Engineer: A leucine sits on a loop at the binding site of our target, a NUDIX domain-containing protein from Cellvibrionaceae.

The target sequence is MDKACPVVLRNRENQLEILAFRHPLAGTQLVKGTIEPGEASFAASQRELFEEAGITLKAKDQLLKWQRRPDEPIWDIWVMEPGDHLPDCWDHYCEDDGGRLFHYFWHPLSLSTDSEWHPVFVDALTAIRETIVNTQHWRVK

The starting binder, a nanobody, is QLQLVESGGGLVQAGGSMRLSCAASRNIENDPDGWHRQAPGKQRELVAKIIADSPSYADSVKGRFTISRDNTKNTVYLQMNSLKVEDTAVYYCAAYDYDESKYYWGQGTQVTVSS

Co-folded model of the target and the binder:
Amino acid sequence: MDKACPVVLRNRENQLEILAFRHPLAGTQLVKGTIEPGEASFAASQRELFEEAGITLKAKDQLLKWQRRPDEPIWDIWVMEPGDHLPDCWDHYCEDDGGRLFHYFWHPLSLSTDSEWHPVFVDALTAIRETIVNTQHWRVK
Amino acid sequence: QLQLVESGGGLVQAGGSMRLSCAASRNIENDPDGWHRQAPGKQRELVAKIIADSPSYADSVKGRFTISRDNTKNTVYLQMNSLKVEDTAVYYCAAYDYDESKYYWGQGTQVTVSS
Repeated sequence: MDKACPVVLRNRENQLEILAFRHPLAGTQLVKGTIEPGEASFAASQRELFEEAGITLKAKDQLLKWQRRPDEPIWDIWVMEPGDHLPDCWDHYCEDDGGRLFHYFWHPLSLSTDSEWHPVFVDALTAIRETIVNTQHWRVK
Repeated sequence: QLQLVESGGGLVQAGGSMRLSCAASRNIENDPDGWHRQAPGKQRELVAKIIADSPSYADSVKGRFTISRDNTKNTVYLQMNSLKVEDTAVYYCAAYDYDESKYYWGQGTQVTVSS
């Protein structure tokens, strides 16, 4: 089943940052979820962001369709409305998986990942970063 | 579906060592794994986890416990050394299926540390 990935960016101190969260067991990730039958991927991105992070933002641009490996799902990655108004961090209680507390924070897009990042999301972040750099659409203001 | 089966528990004297195993029904190379424990009357607590070969531990077990993984056998291990009576608990293996965004749990194995 294909996935939607809502990318939320903000500009902080002339650096572009991406919204990430810490899972207690699984480490640092980006918001991602399965696109439901008949659902547009932009709508899935908005829905998953609300469900997993507790925030409402509209999808703005399709950034890329990404497939990590030929036998893995395609991720439809959307850039959402800018998150400059959001807090520097917050906790969100996600009912999925029996209820877990996800800690949201901002990762500088140019910064390398540490060992707490889930390896699939290291690859996703790399693809996102490369796409943004190659299009030059997301320059720091 | 992912199935996890713990083994290796039992009775051990304080100061002793024990190794727990968690056999997975499929390859879990990309799935973060962990060991939790639950003592009688207490909440289940994370003891050790491993993400992409990077282990981390609860403070109460640092220096005594070691988590490791053998991907060729789809097995996660917990080596427990210098055991204390307070380590007595049911130990549970857990894995996170990143594609489904879902935890899977084993049925648990009892570890009893006698003084």

Analyst: That is target Leu25, numbering each chain sequentially rather than by an antibody scheme. All structures and binding outcomes here are computed, not measured. Each step mutates the working design, the best binder so far, and is compared with it.

Engineer: Is the Y103W variant, in CDR3, predicted to bind more strongly?

Analyst: No, it appears weaker. Binder Tyr103 rests against target His23, Leu25 and Arg100 and makes a backbone hydrogen bond to Asp97. With tryptophan, the complex cannot be placed reliably. The larger ring may fit poorly, and the working design is unchanged.

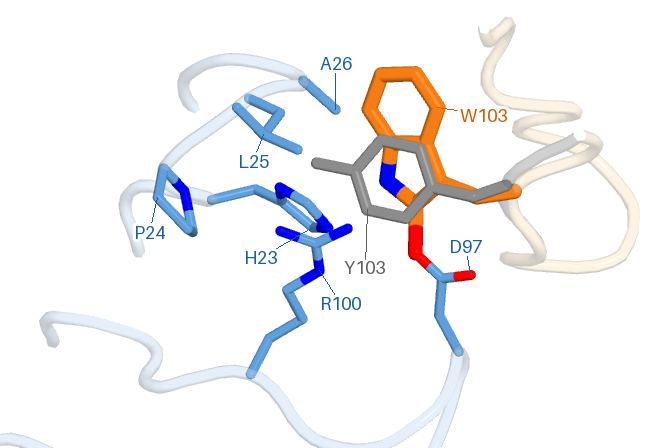
Y103W near target His23, Leu25, Asp97 and Arg100, with the old side chain gray, the new one orange and target residues blue. Only one of the repeated predictions is pictured each time, with dashes for its possible hydrogen bonds; the text counts only contacts that most of the models share.

Engineer: Claim: K49D with S54T, both in CDR2, binds about as well as the working design. True or false?

Analyst: False; predicted binding is worse. Binder Lys49 touches target Leu25 and forms a salt bridge with Glu116, while binder Ser54 hydrogen-bonds to target Ser115. The variant has no dependable structure. Aspartate could repel Glu116, but the two mutations' effects cannot be separated.

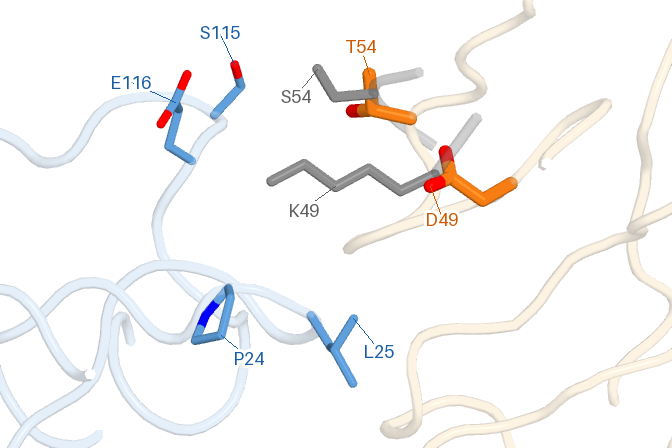
K49D and S54T with target Pro24, Leu25, Ser115 and Glu116.

Engineer: Does P32A, in CDR1, reduce affinity?

Analyst: No, predicted affinity rises greatly. Binder Pro32 lies against target Ala26 and His118, whereas alanine meets Leu25 and Ala26. Binder Ile51 gains contact with target His118, and binder Tyr98 now touches target Ala26 and hydrogen-bonds to its backbone. Tyr98 gives up target Glu72 and Val120, and binder Ser54 loses target Ser115. Removing the rigid proline may let the binder settle differently around the target's Leu25 loop. P32A enters the working design.

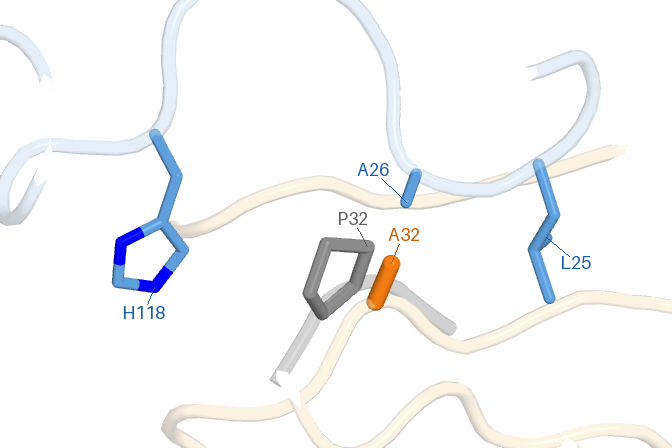
P32A with target Leu25, Ala26 and His118.

Engineer: Describe the binding consequence of Y98F, in CDR3.

Analyst: Decline, predicted to be large. Phenylalanine keeps the ring's contacts with target Ala26, Gln29, His118 and Phe121, and the backbone bond to Lys32. Lacking a hydroxyl, it cannot hydrogen-bond to the Ala26 backbone, and binder Lys49 also loses its bond to the backbone of target Pro24. That suggests the hydroxyl helps position the binder on this loop.

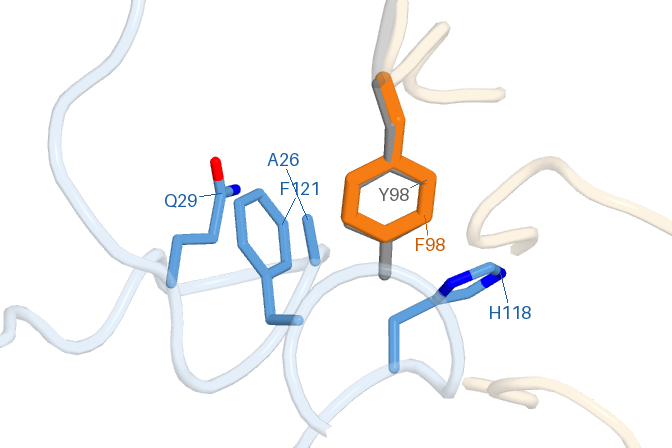
Y98F with target Ala26, Gln29, His118 and Phe121.

Engineer: Is A52I with Y98T expected to bind more strongly?

Analyst: No, far more weakly. Binder Ala52, in CDR2, touches target Pro119, and the variant's contacts are too uncertain to read. Threonine probably cannot reach as far as tyrosine, and isoleucine might crowd Pro119; either could contribute.

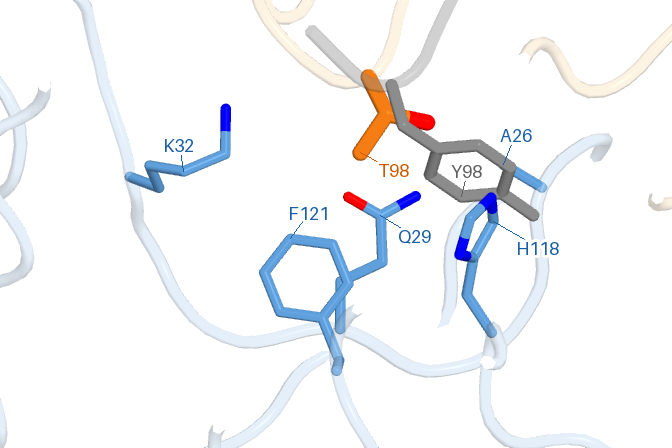
Y98T with target Ala26, Gln29, Lys32, His118 and Phe121.

Engineer: True or false: N30Y in CDR1 with A94V in CDR3 leaves binding about equal?

Analyst: False; modelled binding is much worse. Binder Tyr30 keeps asparagine's backbone bond to target His118 and adds a hydrogen bond to Arg69, while valine presses more fully on target Leu25. Despite these and other gains, binder Lys49 and Tyr98 lose their bonds to the target backbone at Pro24 and Ala26, which may matter more.

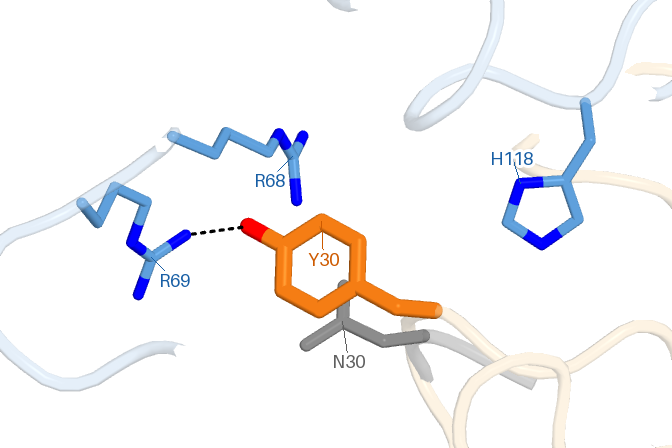
N30Y with target Arg68, Arg69 and His118.

Engineer: Does K102S, in CDR3, lower affinity?

Analyst: No, computed affinity seems steady. Binder Lys102 only grazes target Asp97, and serine makes no lasting contact, so there is apparently little to lose. The working design keeps lysine.

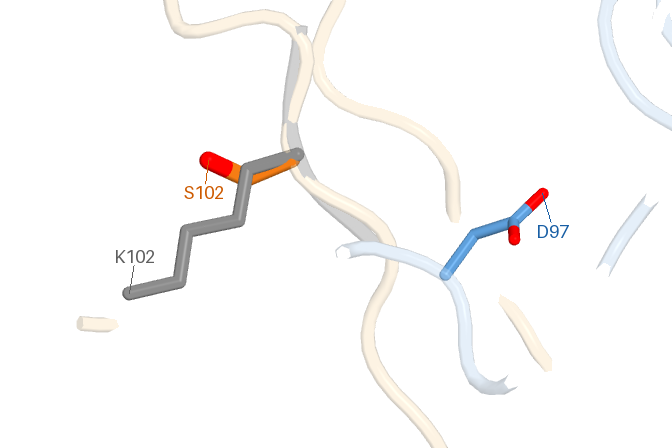
K102S with target Asp97.

Engineer: What is the verdict on K49Y?

Analyst: Decline, in predicted binding. Tyrosine touches and hydrogen-bonds to target Glu116, but lacks lysine's salt bridge there, its bond to Pro24 and its contact with Leu25. Elsewhere, binder His36 and Leu46 pick up Leu25 as binder Ala32 loses it. A neutral ring seems a poor substitute for a flexible chain with a positive tip.

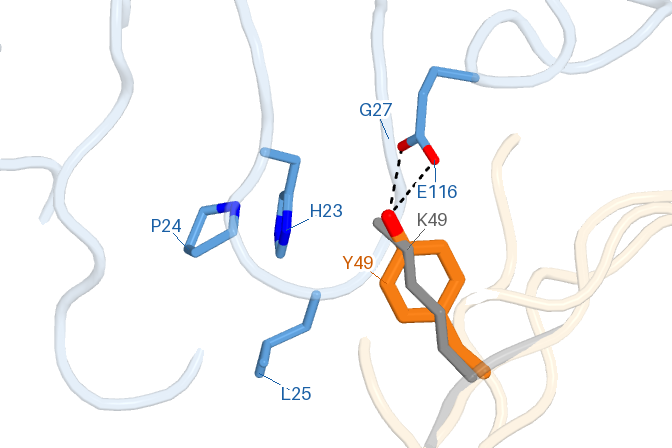
K49Y with target Pro24, Leu25 and Glu116.

Engineer: Is I51L in CDR2 with A95Y in CDR3 predicted to strengthen binding?

Analyst: No, it appears to weaken it greatly. Leucine retains isoleucine's contacts with target Ala26 and His118 and adds Glu116 and Pro119, but binder Ala52 loses Pro119. Binder Ala95 skims target Leu25, while tyrosine there finds no steady partner. These contacts do not explain so large a drop.

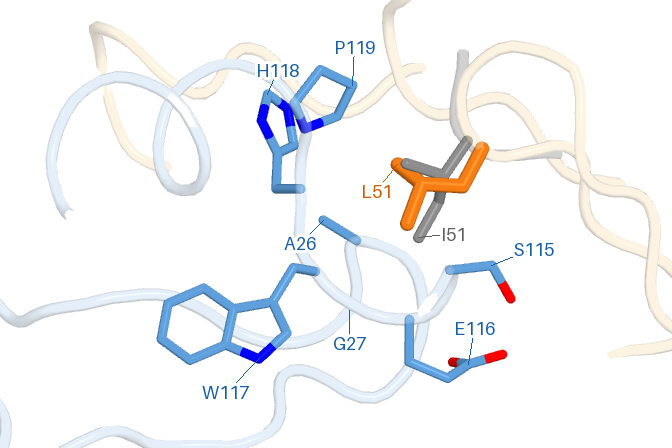
I51L with target Ala26, Glu116, His118 and Pro119.

Engineer: Claim: Y98G and the working design bind about equally. True or false?

Analyst: False; the variant is predicted to bind far worse, and no trustworthy arrangement emerges. Glycine removes both the ring that lies against target His118 and Phe121 and the hydroxyl that bonds to Ala26. It may also loosen CDR3.

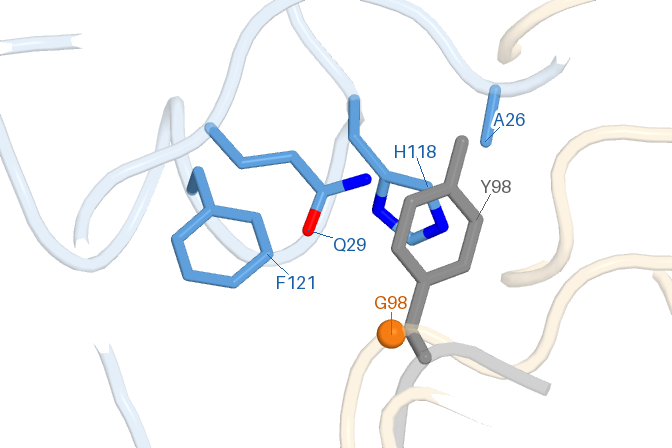
Y98G with target Ala26, Gln29, His118 and Phe121.

Engineer: Does K49W with A94F reduce affinity?

Analyst: Yes, expected affinity falls sharply. Binder Lys49 and, marginally, Ala94 both touch target Leu25. The new geometry is unresolved, but two bulky rings could crowd that leucine, and tryptophan cannot form the salt bridge to target Glu116.

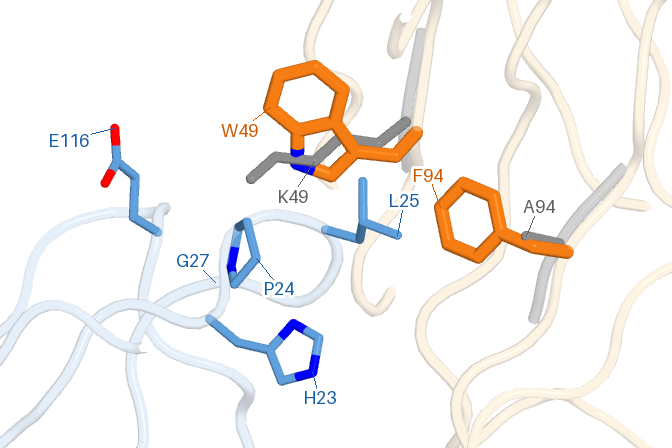
K49W and A94F with target Pro24, Leu25 and Glu116.

Engineer: Sum up the effect of Y96T, in CDR3.

Analyst: Decline, and a steep one as modelled. Threonine keeps tyrosine's contacts with target His23 and Ala26 and adds Leu25. However, binder Tyr98 trades target Ala26, hydrogen bond included, for Val120, and binder Lys49 loses its bond to target Pro24. The Tyr96 ring may brace the arrangement that allows those bonds.

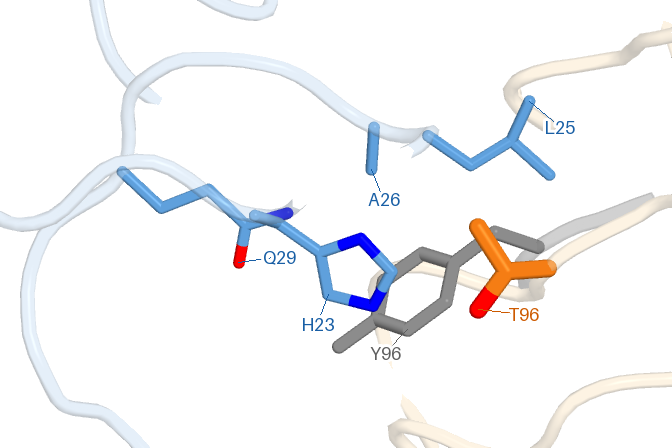
Y96T with target His23, Leu25, Ala26 and Gln29.

Engineer: Is N30L with K49P predicted to bind more tightly?

Analyst: No, much less tightly, with no reliable placement on the target. Binder Asn30 bonds to target His118 through its backbone, which leucine could in principle preserve. Proline cannot reproduce lysine's bonds to target Pro24 and Glu116 and may distort the binder, although its share is not isolated.

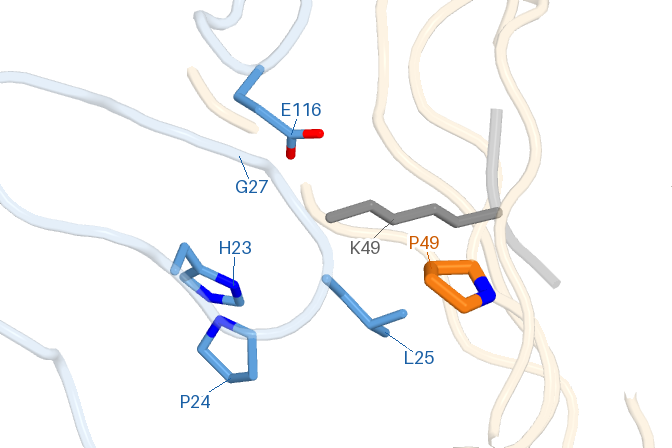
K49P with target Pro24, Leu25 and Glu116.

Engineer: True or false: D33A in CDR1 with Y98Q binds about like the working design?

Analyst: False; computed binding is worse. Binder position 33 only brushes target Leu25 either way. Glutamine hydrogen-bonds to target Gln29 and His118, touches Val120 and keeps the backbone bond to Lys32, but loses Ala26 and Phe121. Its polar contacts may partly compensate for the missing tyrosine, though D33A could also soften the loss.

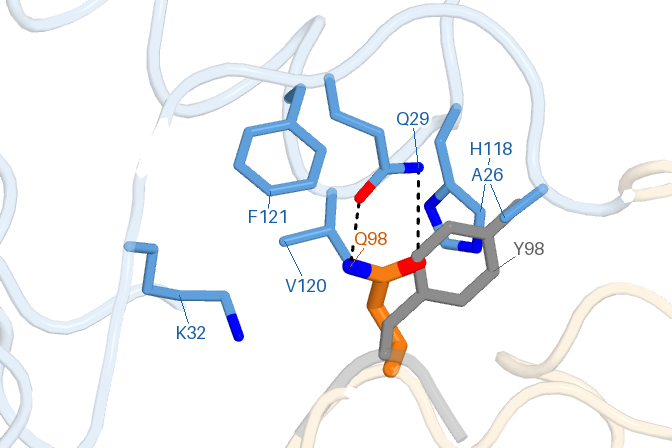
Y98Q with target Ala26, Gln29, His118, Val120 and Phe121.

Engineer: Does Y98K cost affinity?

Analyst: Yes, predicted affinity drops a long way, and the new contacts cannot be assigned. Lysine lacks tyrosine's flat ring and hydroxyl, and its positive charge might sit badly near target Lys32.

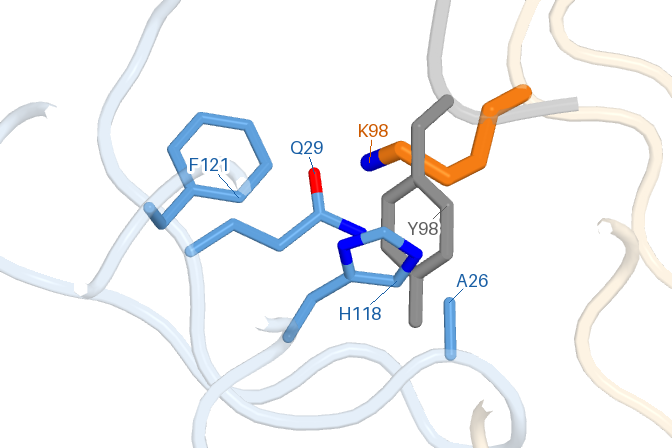
Y98K with target Ala26, Gln29, His118 and Phe121.

Engineer: What is the binding consequence of K102R?

Analyst: None, or close to it, in the prediction. Arginine, like lysine, makes only glancing contact with target Asp97. Together with the serine result, this suggests that charge matters little here. The working design still carries only P32A.

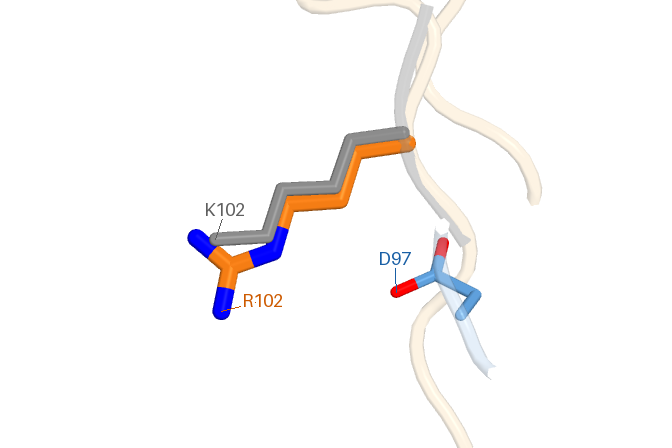
K102R with target Asp97.

Engineer: Is N30Q with D33M predicted to bind more strongly?

Analyst: Yes, it appears stronger. Binder Gln30 keeps the backbone bond to target His118, and binder Met33, like aspartate, scarcely reaches target Leu25. The contacts leave the gain unexplained, and neither mutation can take the credit alone. Both join the working design.

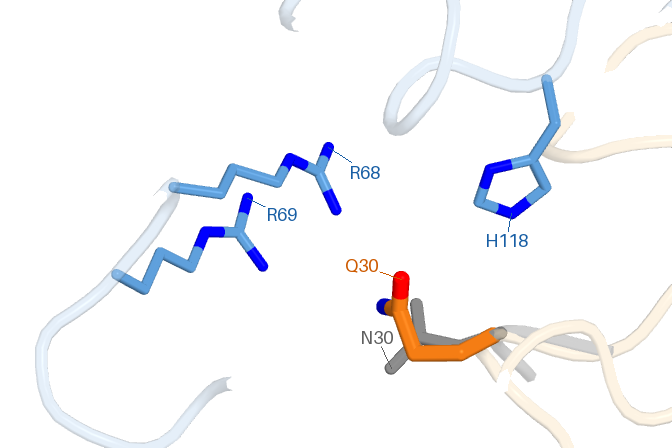
N30Q with target Arg68, Arg69 and His118.

Engineer: Claim: Y103E and the working design bind about equally. True or false?

Analyst: False; the variant is predicted to bind better. Glutamate gives up tyrosine's contact with target Leu25 and backbone bond to Asp97, but stays against His23 and Arg100, adding a hydrogen bond to the histidine and a salt bridge to the arginine. Binder Tyr96 also gains a hydrogen bond to target Gln29. These gains plausibly outweigh the nearby negative charge of Asp97, and Y103E is kept.

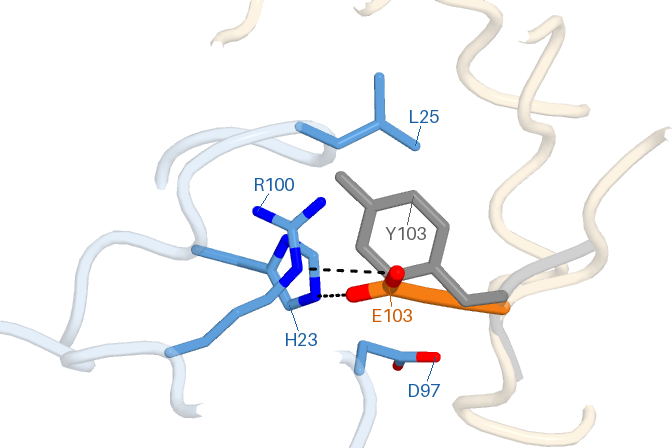
Y103E with target His23, Leu25, Asp97 and Arg100.

Engineer: Which design ranks highest overall?

Analyst: The one carrying N30Q, P32A, D33M and Y103E, predicted to bind far better than the start, with a confidently modelled interface.

Its sequence is QLQLVESGGGLVQAGGSMRLSCAASRNIEQDAMGWHRQAPGKQRELVAKIIADSPSYADSVKGRFTISRDNTKNTVYLQMNSLKVEDTAVYYCAAYDYDESKEYWGQGTQVTVSS

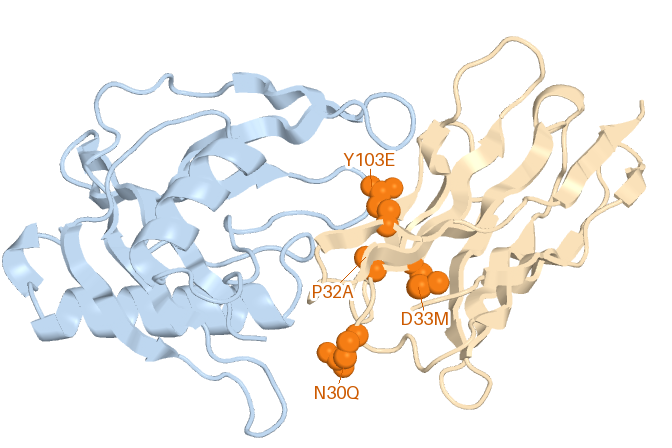
The whole final complex, with the target pale blue, the binder pale orange and side chains that differ from the start as orange spheres.

Engineer: What does this target want from a binder?

Analyst: The predictions favor a binder that holds the target's Leu25 loop by its backbone while also reaching Glu116 and His118. Binder Tyr98 does this with a ring and a hydroxyl, and Lys49 with a long, positively charged side chain. Around them, the favored binder residues are tyrosine at 96, a small alanine at 32, glutamate at 103 facing target Arg100, and Gln30 and Met33 as a pair. Binder Ile51 and Ala52 supply nonpolar contacts, binder Asp99 pairs with target Lys3, and binder position 102 tolerates serine or arginine.

The predictions argue against replacing binder Lys49 or Tyr98, shrinking Tyr96 to threonine, or placing proline at 32 or tryptophan at 103. Larger residues at 52, 94 and 95 also fare poorly, though they appear only alongside other mutations. Extra contacts elsewhere do not seem to repay losing the hydrogen bonds to the target backbone at Pro24 and Ala26.